Engineer: The site centres on an isoleucine that juts from a target helix beside a strand. The target is a DUF3887 domain-containing protein from an Ignavibacteria bacterium.

Target sequence: MNKFLLVIIVFSVSIFAQSNDERLTESIENLFAVSKQRDYTKVCDLIAYTGSDETRYLSAKLNAKNNYELQQAERIAKKIKAYVDISDSYEITSTDMVKEEDKEFLHAKIEFKSGKQILEVVFKFVEINEVLLLVEID

Starting minibinder, 94 residues: NEEEKEIIKPAIIALFAIIKKIRKKVKKKIKKKKKSGKGESSNDKYILKILRELEEILFDIADANKNGDKEKEARLLRRLIEVMKELLEAIEKQ

The predicted pose of the binder on its target:
């Protein structure tokens, strides 16, 4: 009887599987940290390309050597920094996996709070080379 | 003073939420016009441009508030009011 071995195999598989919530939380924390530091080159590393180059579309990160892509990263970082700076607190209130055509996206809904006011924002991520990169903030 | 700072942060949050709501309505309107074969109106594009400008001003106000730069914050608040007037005028033309 190999009940013990079967239990070990099940636990081993479970231990090696990282939940999407944990990966998403880590990606959000990294993105927020780099945005607050105003390190726009590193912000480019955390954002997915969504321009007109079809070979790069949702398949590559932003290129910091491209002035338009660096400016995109700067605007995103400024937005994130502003939301964090004016908030007393923020919280990931839900996460969801959404399929669009043949691509899977991870959505994190974040509430930014100041006093009685709440701003609800959705951060959309895609997986590229086992890394979650930001697609858009809505 | 600290009381002024308490009012400004919640106000900025509320303005971001309002801008987001207006932007969603305008984008939905543009999407419906595209599906019906009607072209995108120049006024709808202009409203989106103003909303982007408002958002950028709010980013700069948040930064000035964080840094305690009250003179820059006041200057940016006056600019914000001017751009809000432009938004209202553009909405009235719809």
């Amino acid at each position: 009887m190999n009940k013990f071995l079967l239990v070990i195999i099940v636990f081993s598989v479970s231990i090696f599987a990282q939940s999407n919530d944990e990966r998403l939380t880590e990606s959000i924390e990294n993105l927020f940290a780099v945005s607050k530091q105003r390190d726009y080159t590193k912000v480019c590393d955390l954002i997915a390309y969504t321009g007109s180059d079809e070979t790069r579309y949702l398949s590559a990160k932003l290129n910091a050597k491209n002035n338009y892509e660096l400016q995109q990263a700067e605007r995103i970082a400024k937005k994130i920094k502003a939301y964090v700076d004016i908030s007393d607190s923020y919280e990931i209130t839900s996460t969801d996996m959404v399929k669009e055509e043949d691509k899977e996206f991870l959505h994190a809904k974040i509430e930014f709070k100041s006093g009685k006011q709440i701003l609800e924002v959705v951060f959309k991520f895609v997986e590229i080379n086992e890394v979650l990169l930001l697609v858009e903030i809505d | 003073n600290e009381e002024e700072k308490e009012i400004i942060k919640p106000a900025i949050i509320a303005l971001f939420a309002i801008i987001k709501k207006i932007r969603k309505k305008v984008k939905k309107k543009i999407k419906k016009k595209k599906k019906s074969g009607k072209g995108e109106s120049s006024n709808d594009k202009y409203i989106l441009k103003i909303l982007r400008e408002l958002e950028e001003i709010l980013f700069d106000i948040a930064d000035a508030n964080k840094n305690g730069d009250k003179e820059k914050e006041a200057r940016l608040l006056r600019r914000l009011i001017e751009v809000m007037k432009e938004l209202l005028e553009a909405i009235e033309k719809q």

Analyst: That isoleucine is the target's Ile86. Every structure and binding effect here is a computed prediction, not a measurement. Replacements are always in the binder, and the residues they touch belong to the target.

Engineer: Take p.Phe16Val + p.Arg52Glu + p.Phe59Asp + p.Ala62Tyr. On binder helix 1, Phe16 touches Ala82, Tyr83, Ile86 and Leu119. On helix 2, Arg52 meets Arg75, Phe59 covers Lys78, Lys79 and Ala82, and Ala62 touches Ala82. Is this mutant worth synthesizing?

Analyst: No, predicted binding is far worse than the start's. No reliable placement emerges. Removing both aromatic rings probably strips away much of the nonpolar interface.

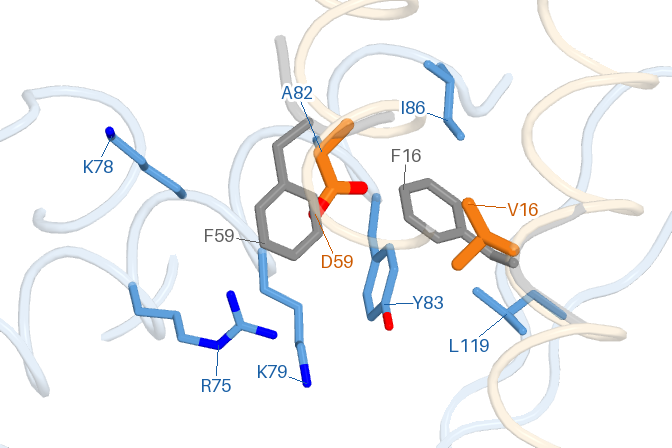
The overlay shows p.Phe16Val + p.Phe59Asp on the earlier pose near target Ala82 and Ile86, with old side chains gray, new ones orange and target residues blue. Each close-up shows one of several predicted models, with close polar atoms joined by dashes; the text follows the consensus of the predictions, so the two can differ.

Engineer: Next is p.Lys9Leu + p.Ala17Ser + p.Arg52Val + p.Glu55Arg. Lys9 touches Ile86, Ala17 grazes Leu119, Arg52 meets Arg75, and Glu55 forms salt bridges with Arg75 and Lys79. Which binds tighter, mutant or start?

Analyst: The start, by a wide predicted margin. The mutant's position is again uncertain. Reversing the charge at 55 plausibly turns attraction into repulsion.

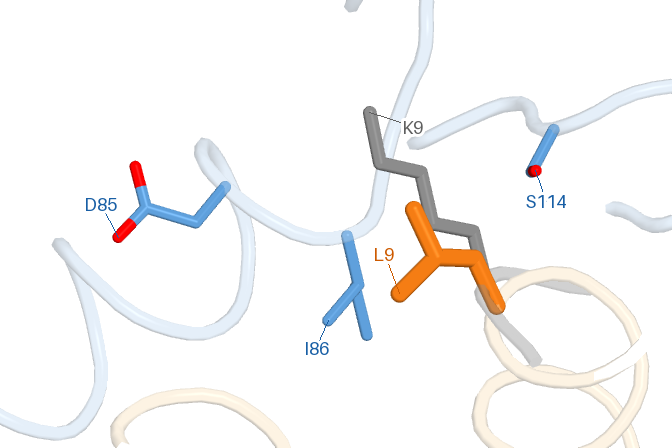
The view shows p.Lys9Leu near target Asp85, Ile86 and Ser114.

Engineer: What should p.Pro10Leu + p.Glu55Gly + p.Glu56Asp do? Pro10 rests against Ser114 and Gln117, Glu55 pairs with Arg75 and Lys79, and Glu56 with Arg75.

Analyst: It is expected to diminish binding sharply. Leu10 keeps only Gln117, and Asp56 still pairs with Arg75. Gly55 loses its salt bridges and may loosen the helix, a likely cost.

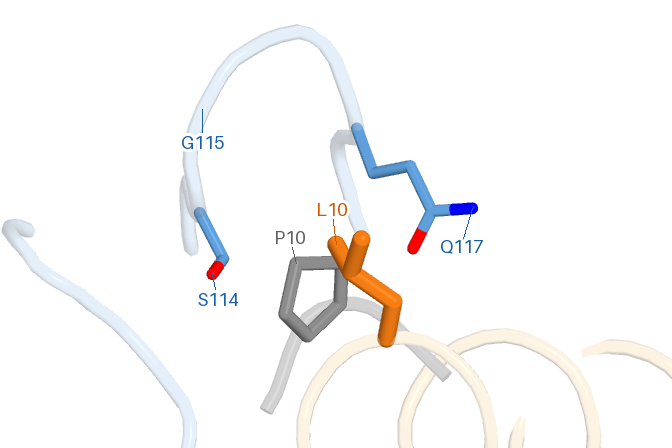
Here p.Pro10Leu appears with target Ser114, Gly115 and Gln117.

Engineer: Is p.Phe16Val + p.Lys24Ser + p.Ala62Gly worth making? Phe16 fills the patch around Tyr83, Lys24 has no stable partner, and Ala62 touches Ala82.

Analyst: No, it is predicted to bind far worse. Val16 reaches only Leu119, Ser24 stays free, and Gly62 just brushes Ile86. The smaller side chains probably leave target Ala82 poorly covered.

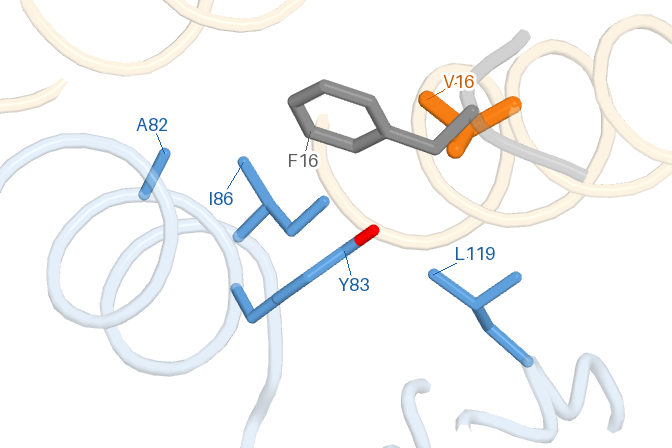
The replacement p.Phe16Val is drawn with target Ala82, Tyr83, Ile86 and Leu119.

Engineer: Compare p.Lys9Arg + p.Pro10Gln + p.Ile13Met with the start. Lys9 touches Ile86, Pro10 touches Ser114 and Gln117, and Ile13 lies among Ile86, Phe112 and Gln117 through Leu119.

Analyst: The mutant is predicted to bind tighter and becomes the best design so far. Arg9 keeps Ile86, Gln10 adds Gly115, and Met13 adds Ser87, Lys113 and Ser114. Flexible methionine may fit between target helix and strand better than branched isoleucine, though the replacements share the credit.

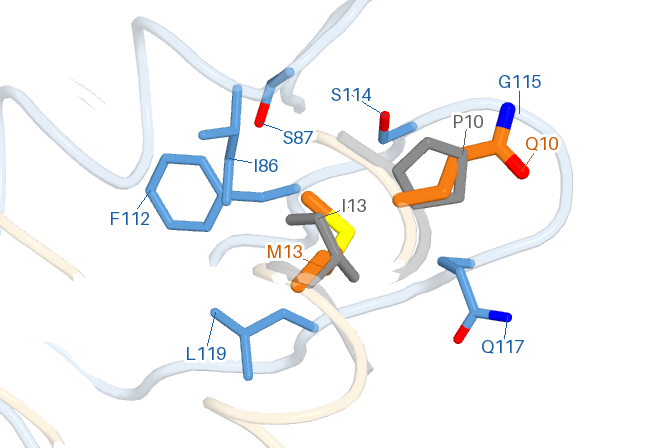
Both p.Ile13Met and p.Pro10Gln appear with target Ile86, Phe112 and Ser114.

Engineer: Building on that, what about p.Arg9Glu + p.Ala17Val + p.Ala62Gly + p.Asp63Tyr? Arg9 touches Ile86, Ala17 grazes Leu119, Ala62 touches Ala82, and Asp63 pairs with Arg38 and Lys81.

Analyst: Expect much weaker binding. Val17 sits against Leu119, but Glu9 approaches negative Asp88, Gly62 leaves Ala82, and Tyr63 forfeits the salt bridges. Poorer charge matching probably contributes.

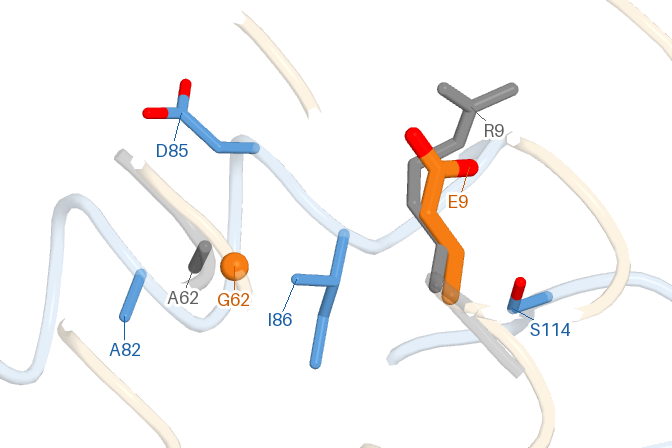
The pair p.Arg9Glu + p.Ala62Gly appears near target Ala82 and Ile86.

Engineer: Would you synthesize p.Ile12Thr + p.Lys20Val + p.Lys24Arg + p.Glu56Asp? Ile12 touches Ile86, Lys20 hydrogen-bonds to the backbone at Glu120 and Asp138, Lys24 is free, and Glu56 now only skims Arg75.

Analyst: Yes, predicted binding improves, making this the best design so far. Thr12 keeps Ile86, Val20 settles against Val121, Arg24 takes over the backbone hydrogen bonds, and Asp56 pairs with Arg75. Moving the polar job one helical turn along may free position 20 for nonpolar contact, but no replacement is isolated.

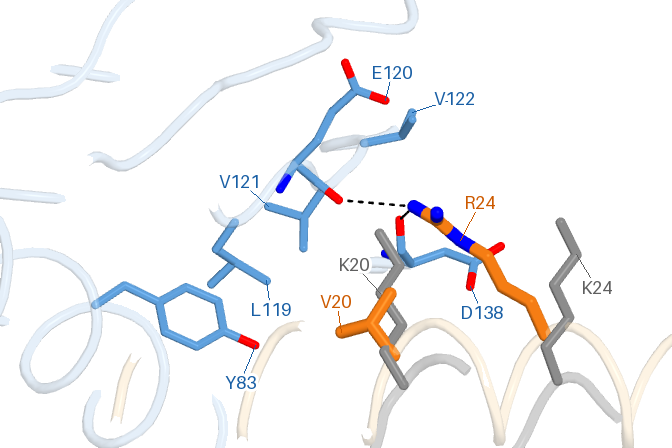
Here p.Lys20Val + p.Lys24Arg appears with target Glu120, Val121 and Asp138.

Engineer: How does p.Arg9Tyr + p.Val20Thr + p.Arg23His + p.Phe59Trp compare with that? Arg9 touches Ile86, Val20 touches Val121, Arg23 sits near positive Lys79, and Phe59 covers Arg75, Lys78, Lys79 and Ala82.

Analyst: The best design so far is strongly favored in the prediction. Tyr9 and Trp59 keep the same partners, His23 has none, and Thr20 makes only glancing contact. Binder Ala17 and Ala62 lose their contacts, so the bulkier ring may disturb the fit.

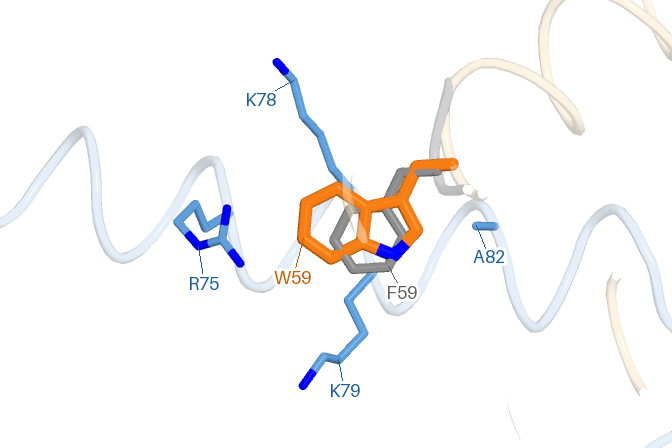
The view shows p.Phe59Trp with target Arg75, Lys78, Lys79 and Ala82.

Engineer: What effect has p.Ala14Pro + p.Phe16Val + p.Ala17Asp + p.Lys66Glu? Ala14 touches Gln117, Phe16 fills its patch, Ala17 touches Leu119, and Lys66 pairs with Asp85.

Analyst: A large expected loss. Val16 keeps only Leu119, Asp17 puts charge against that leucine, and Glu66 abandons Asp85. Pro14 still touches Gln117 but may distort helix 1.

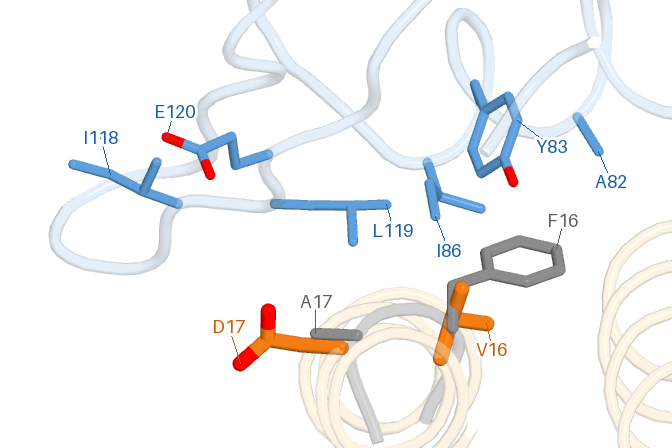
Both p.Phe16Val and p.Ala17Asp are drawn near target Tyr83 and Leu119.

Engineer: Is p.Gln10Asn + p.Arg24Phe + p.Glu55Gln worth making? Gln10 touches Ser114 and Gly115, Arg24 binds the target backbone, and Glu55 pairs with Arg75 and Lys79.

Analyst: No, modelled binding is far worse. Asn10 hydrogen-bonds to Ser114 and Gln55 to Arg75, while Phe24 finds no partner. Phenylalanine cannot donate arginine's hydrogen bonds, and neutral glutamine cannot form salt bridges; both probably matter.

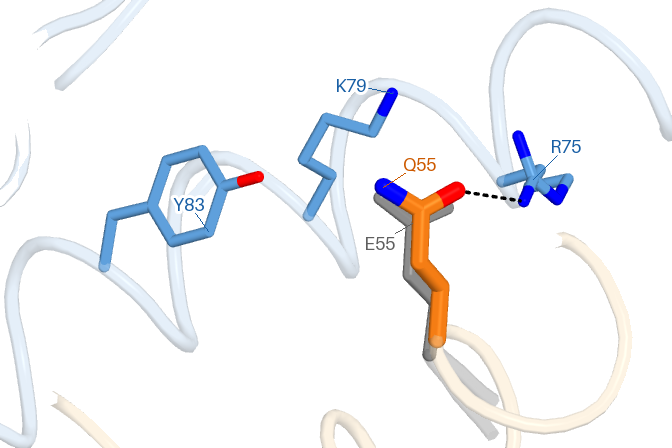
Here p.Glu55Gln appears with target Arg75, Lys79 and Tyr83.

Engineer: Set p.Arg52Ala + p.Glu55Tyr + p.Asp56Tyr against the best design so far. All the original residues engage Arg75, and Glu55 also reaches Lys79.

Analyst: The mutant is predicted to be far weaker. Ala52 loses contact, Tyr55 leans on Lys79 and Tyr56 on Arg75. Aromatic contact seems a poor substitute for negative charge on this basic face.

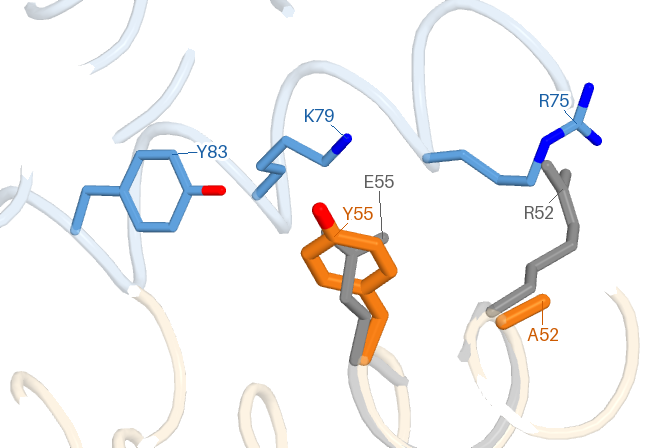
The pair p.Glu55Tyr + p.Arg52Ala is shown near target Arg75 and Lys79.

Engineer: What do you expect from p.Arg52Tyr + p.Glu55Asp + p.Phe59Trp? Arg52 meets Arg75, Glu55 pairs with Arg75 and Lys79, and Phe59 lies across both.

Analyst: Diminished binding is expected. Tyr52 hydrogen-bonds to Arg75, Trp59 keeps the same neighbours, and Asp55 hardly reaches either partner. Weaker charge pairing beside the larger ring may be responsible.

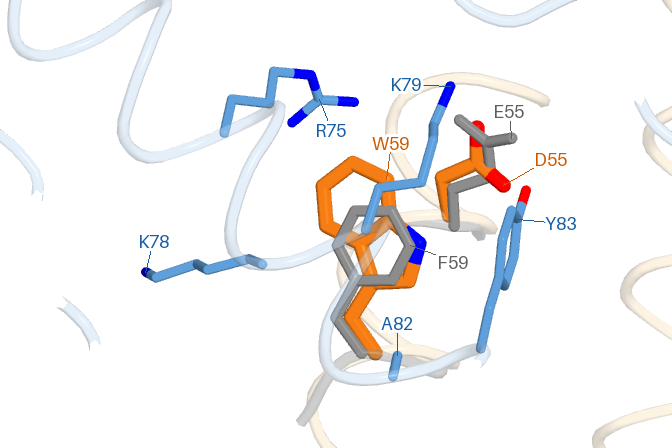
The view shows p.Phe59Trp + p.Glu55Asp with target Arg75, Lys79 and Ala82.

Engineer: Should I make p.Gln10Lys + p.Phe16Leu + p.Arg24Tyr + p.Lys66Arg? Gln10 touches Ser114 and Gly115, Phe16 fills its patch, Arg24 binds backbone, and Lys66 pairs with Asp85.

Analyst: No, it is predicted to bind much worse. Lys10 shifts to Gln117 and Arg66 keeps Asp85. Leu16 retains only Tyr83 and Tyr24 has no partner, the likelier causes.

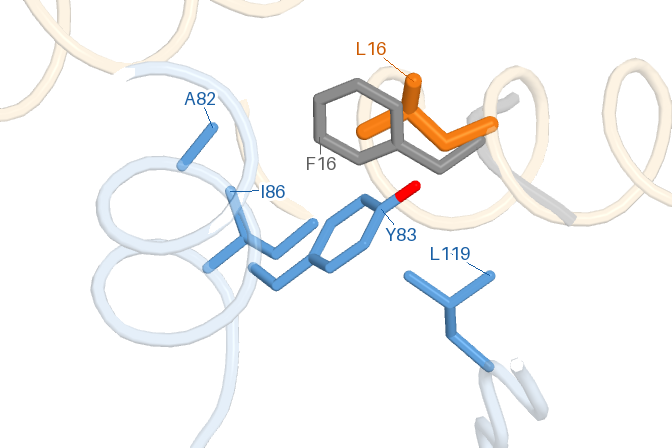
Here p.Phe16Leu is drawn with target Ala82, Tyr83, Ile86 and Leu119.

Engineer: Which is tighter, the best design so far or p.Gln10Lys + p.Phe16Trp + p.Arg24Met + p.Ala62Glu? The originals touch the Ser114 turn, the Tyr83 patch, the Glu120 and Asp138 backbone, and Ala82, respectively.

Analyst: The best design so far, by a large computed margin. Lys10 moves to Gln117, and Trp16 keeps the patch while adding Lys79. Met24 only grazes Val122 and Asp138, and Glu62 loses contact. Those losses may outweigh any benefit from tryptophan.

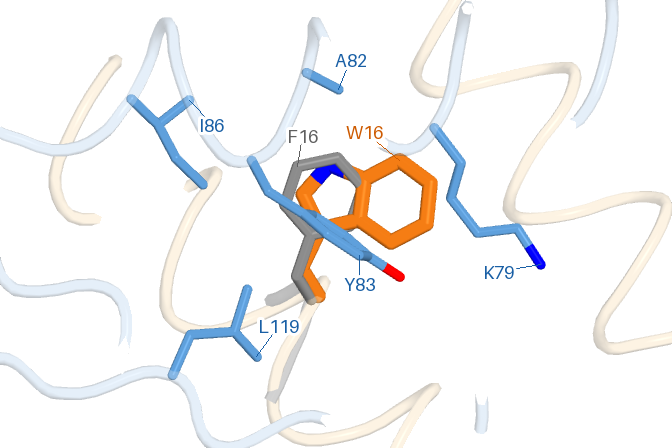
The replacement p.Phe16Trp appears with target Lys79, Tyr83, Ile86 and Leu119.

Engineer: What should p.Glu40Pro + p.Arg52Asp + p.Glu55Asp do? Glu40 sits in a binder loop without a target partner, Arg52 meets Arg75, and Glu55 pairs with Arg75 and Lys79.

Analyst: Essentially no effect is expected, so it is not carried forward. Pro40 stays free, Asp52 skims Arg75, and Asp55 keeps the Lys79 salt bridge. Relief of repulsion at 52 may offset the shorter acid's reduced reach.

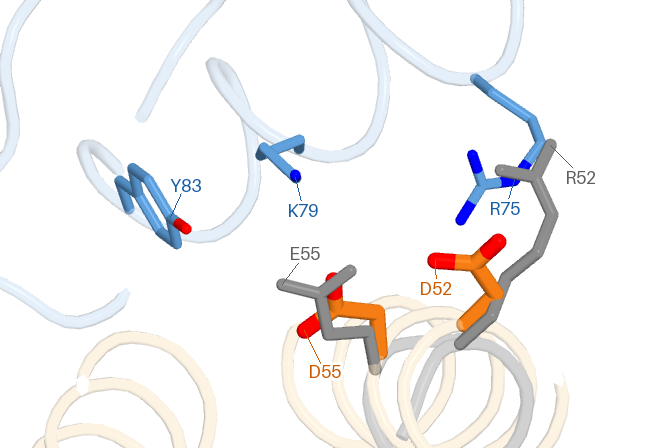
Both p.Glu55Asp and p.Arg52Asp appear near target Arg75 and Lys79.

Engineer: Is p.Met13Val + p.Ala14Val + p.Arg24Gln + p.Arg52Asp worth synthesizing? Met13 spans Ile86 to the strands, Ala14 touches Gln117, Arg24 binds backbone, and Arg52 meets Arg75.

Analyst: No, predicted binding is worse. Asp52 gains a salt bridge with Arg75 and Val14 keeps Gln117. However, Val13 reaches only Ile86 and Gln117, and Gln24 just brushes Asp138, so both are probably too short.

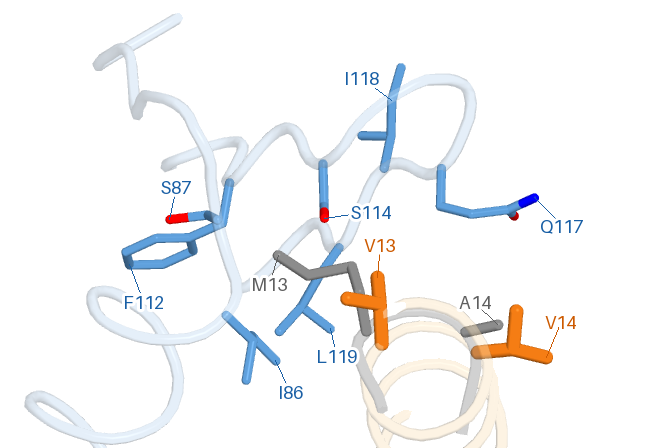
The view shows p.Met13Val + p.Ala14Val with target Ile86, Phe112 and Gln117.

Engineer: Compare p.Phe16Tyr + p.Arg24Ile + p.Asp56Glu + p.Lys66His with the best design so far. Phe16 fills its patch, Arg24 binds backbone, Asp56 pairs with Arg75, and Lys66 with Asp85.

Analyst: The mutant is predicted to be far weaker. Tyr16 loses Ala82, Ile24 has no partner, Glu56 only skims Arg75, and His66 touches Asp85 without a salt bridge. The scattered polar losses probably add up.

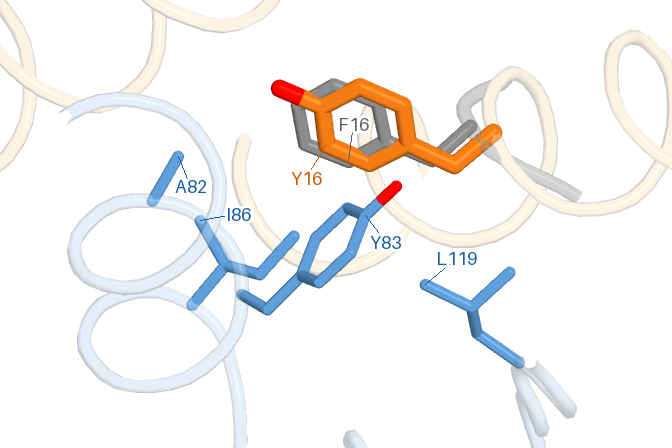
Here p.Phe16Tyr appears with target Ala82, Tyr83, Ile86 and Leu119.

Engineer: What is the effect of p.Met13Glu + p.Arg52Leu + p.Asp56Thr? Met13 lies among Ile86, Phe112 and Leu119, while Arg52 and Asp56 engage Arg75.

Analyst: Binding is expected to fall steeply, and no dependable arrangement emerges. Burying a charge at 13 is probably costly, and Thr56 cannot balance Arg75's charge.

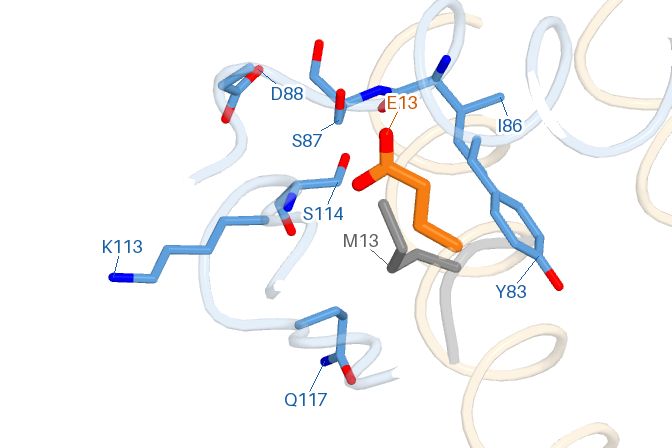
The overlay shows p.Met13Glu on the earlier pose near target Ile86, Ser87 and Ser114.

Engineer: Which design comes out best overall?

Analyst: The one carrying p.Lys9Arg + p.Pro10Gln + p.Ile12Thr + p.Ile13Met + p.Lys20Val + p.Lys24Arg + p.Glu56Asp. It is predicted to bind far better than the start, with a confidently modelled interface.

Final sequence: NEEEKEIIRQATMALFAIIVKIRRKVKKKIKKKKKSGKGESSNDKYILKILRELEDILFDIADANKNGDKEKEARLLRRLIEVMKELLEAIEKQ

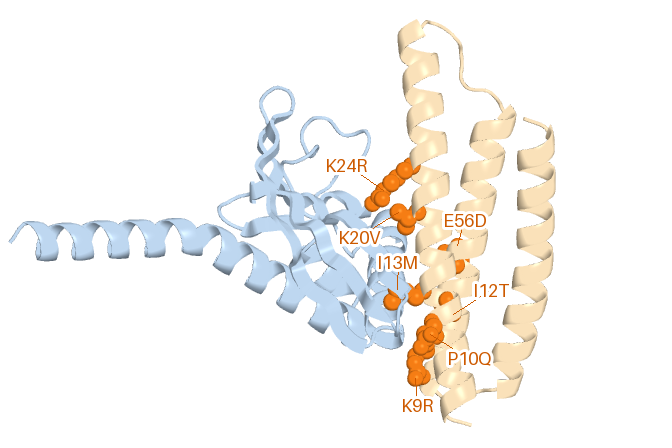
The whole final complex shows the target pale blue, the binder pale orange, and side chains differing from the start as orange spheres.

Engineer: So what does this target want from a binder?

Analyst: On helix 1, the predictions favor long, nonpolar Met13 and aromatic Phe16 against the target's Ile86 and Leu119, with small Ala17 alongside. They favor Val20 against Val121, and Arg24 donating hydrogen bonds to the backbone at Glu120 and Asp138.

On helix 2, they favor Phe59 and small Ala62 over target Ala82, acids at 55 and 56 facing Arg75 and Lys79, Asp63 facing Arg38 and Lys81, and a positive side chain at 66 for Asp85. Position 52 seems more tolerant.

Because every mutant combines replacements, these preferences are inferences. The predictions argue against shrinking 13 or 16, putting charge at 13 or 17, replacing Arg24 with an uncharged residue, and removing the acids that face the target's basic helix.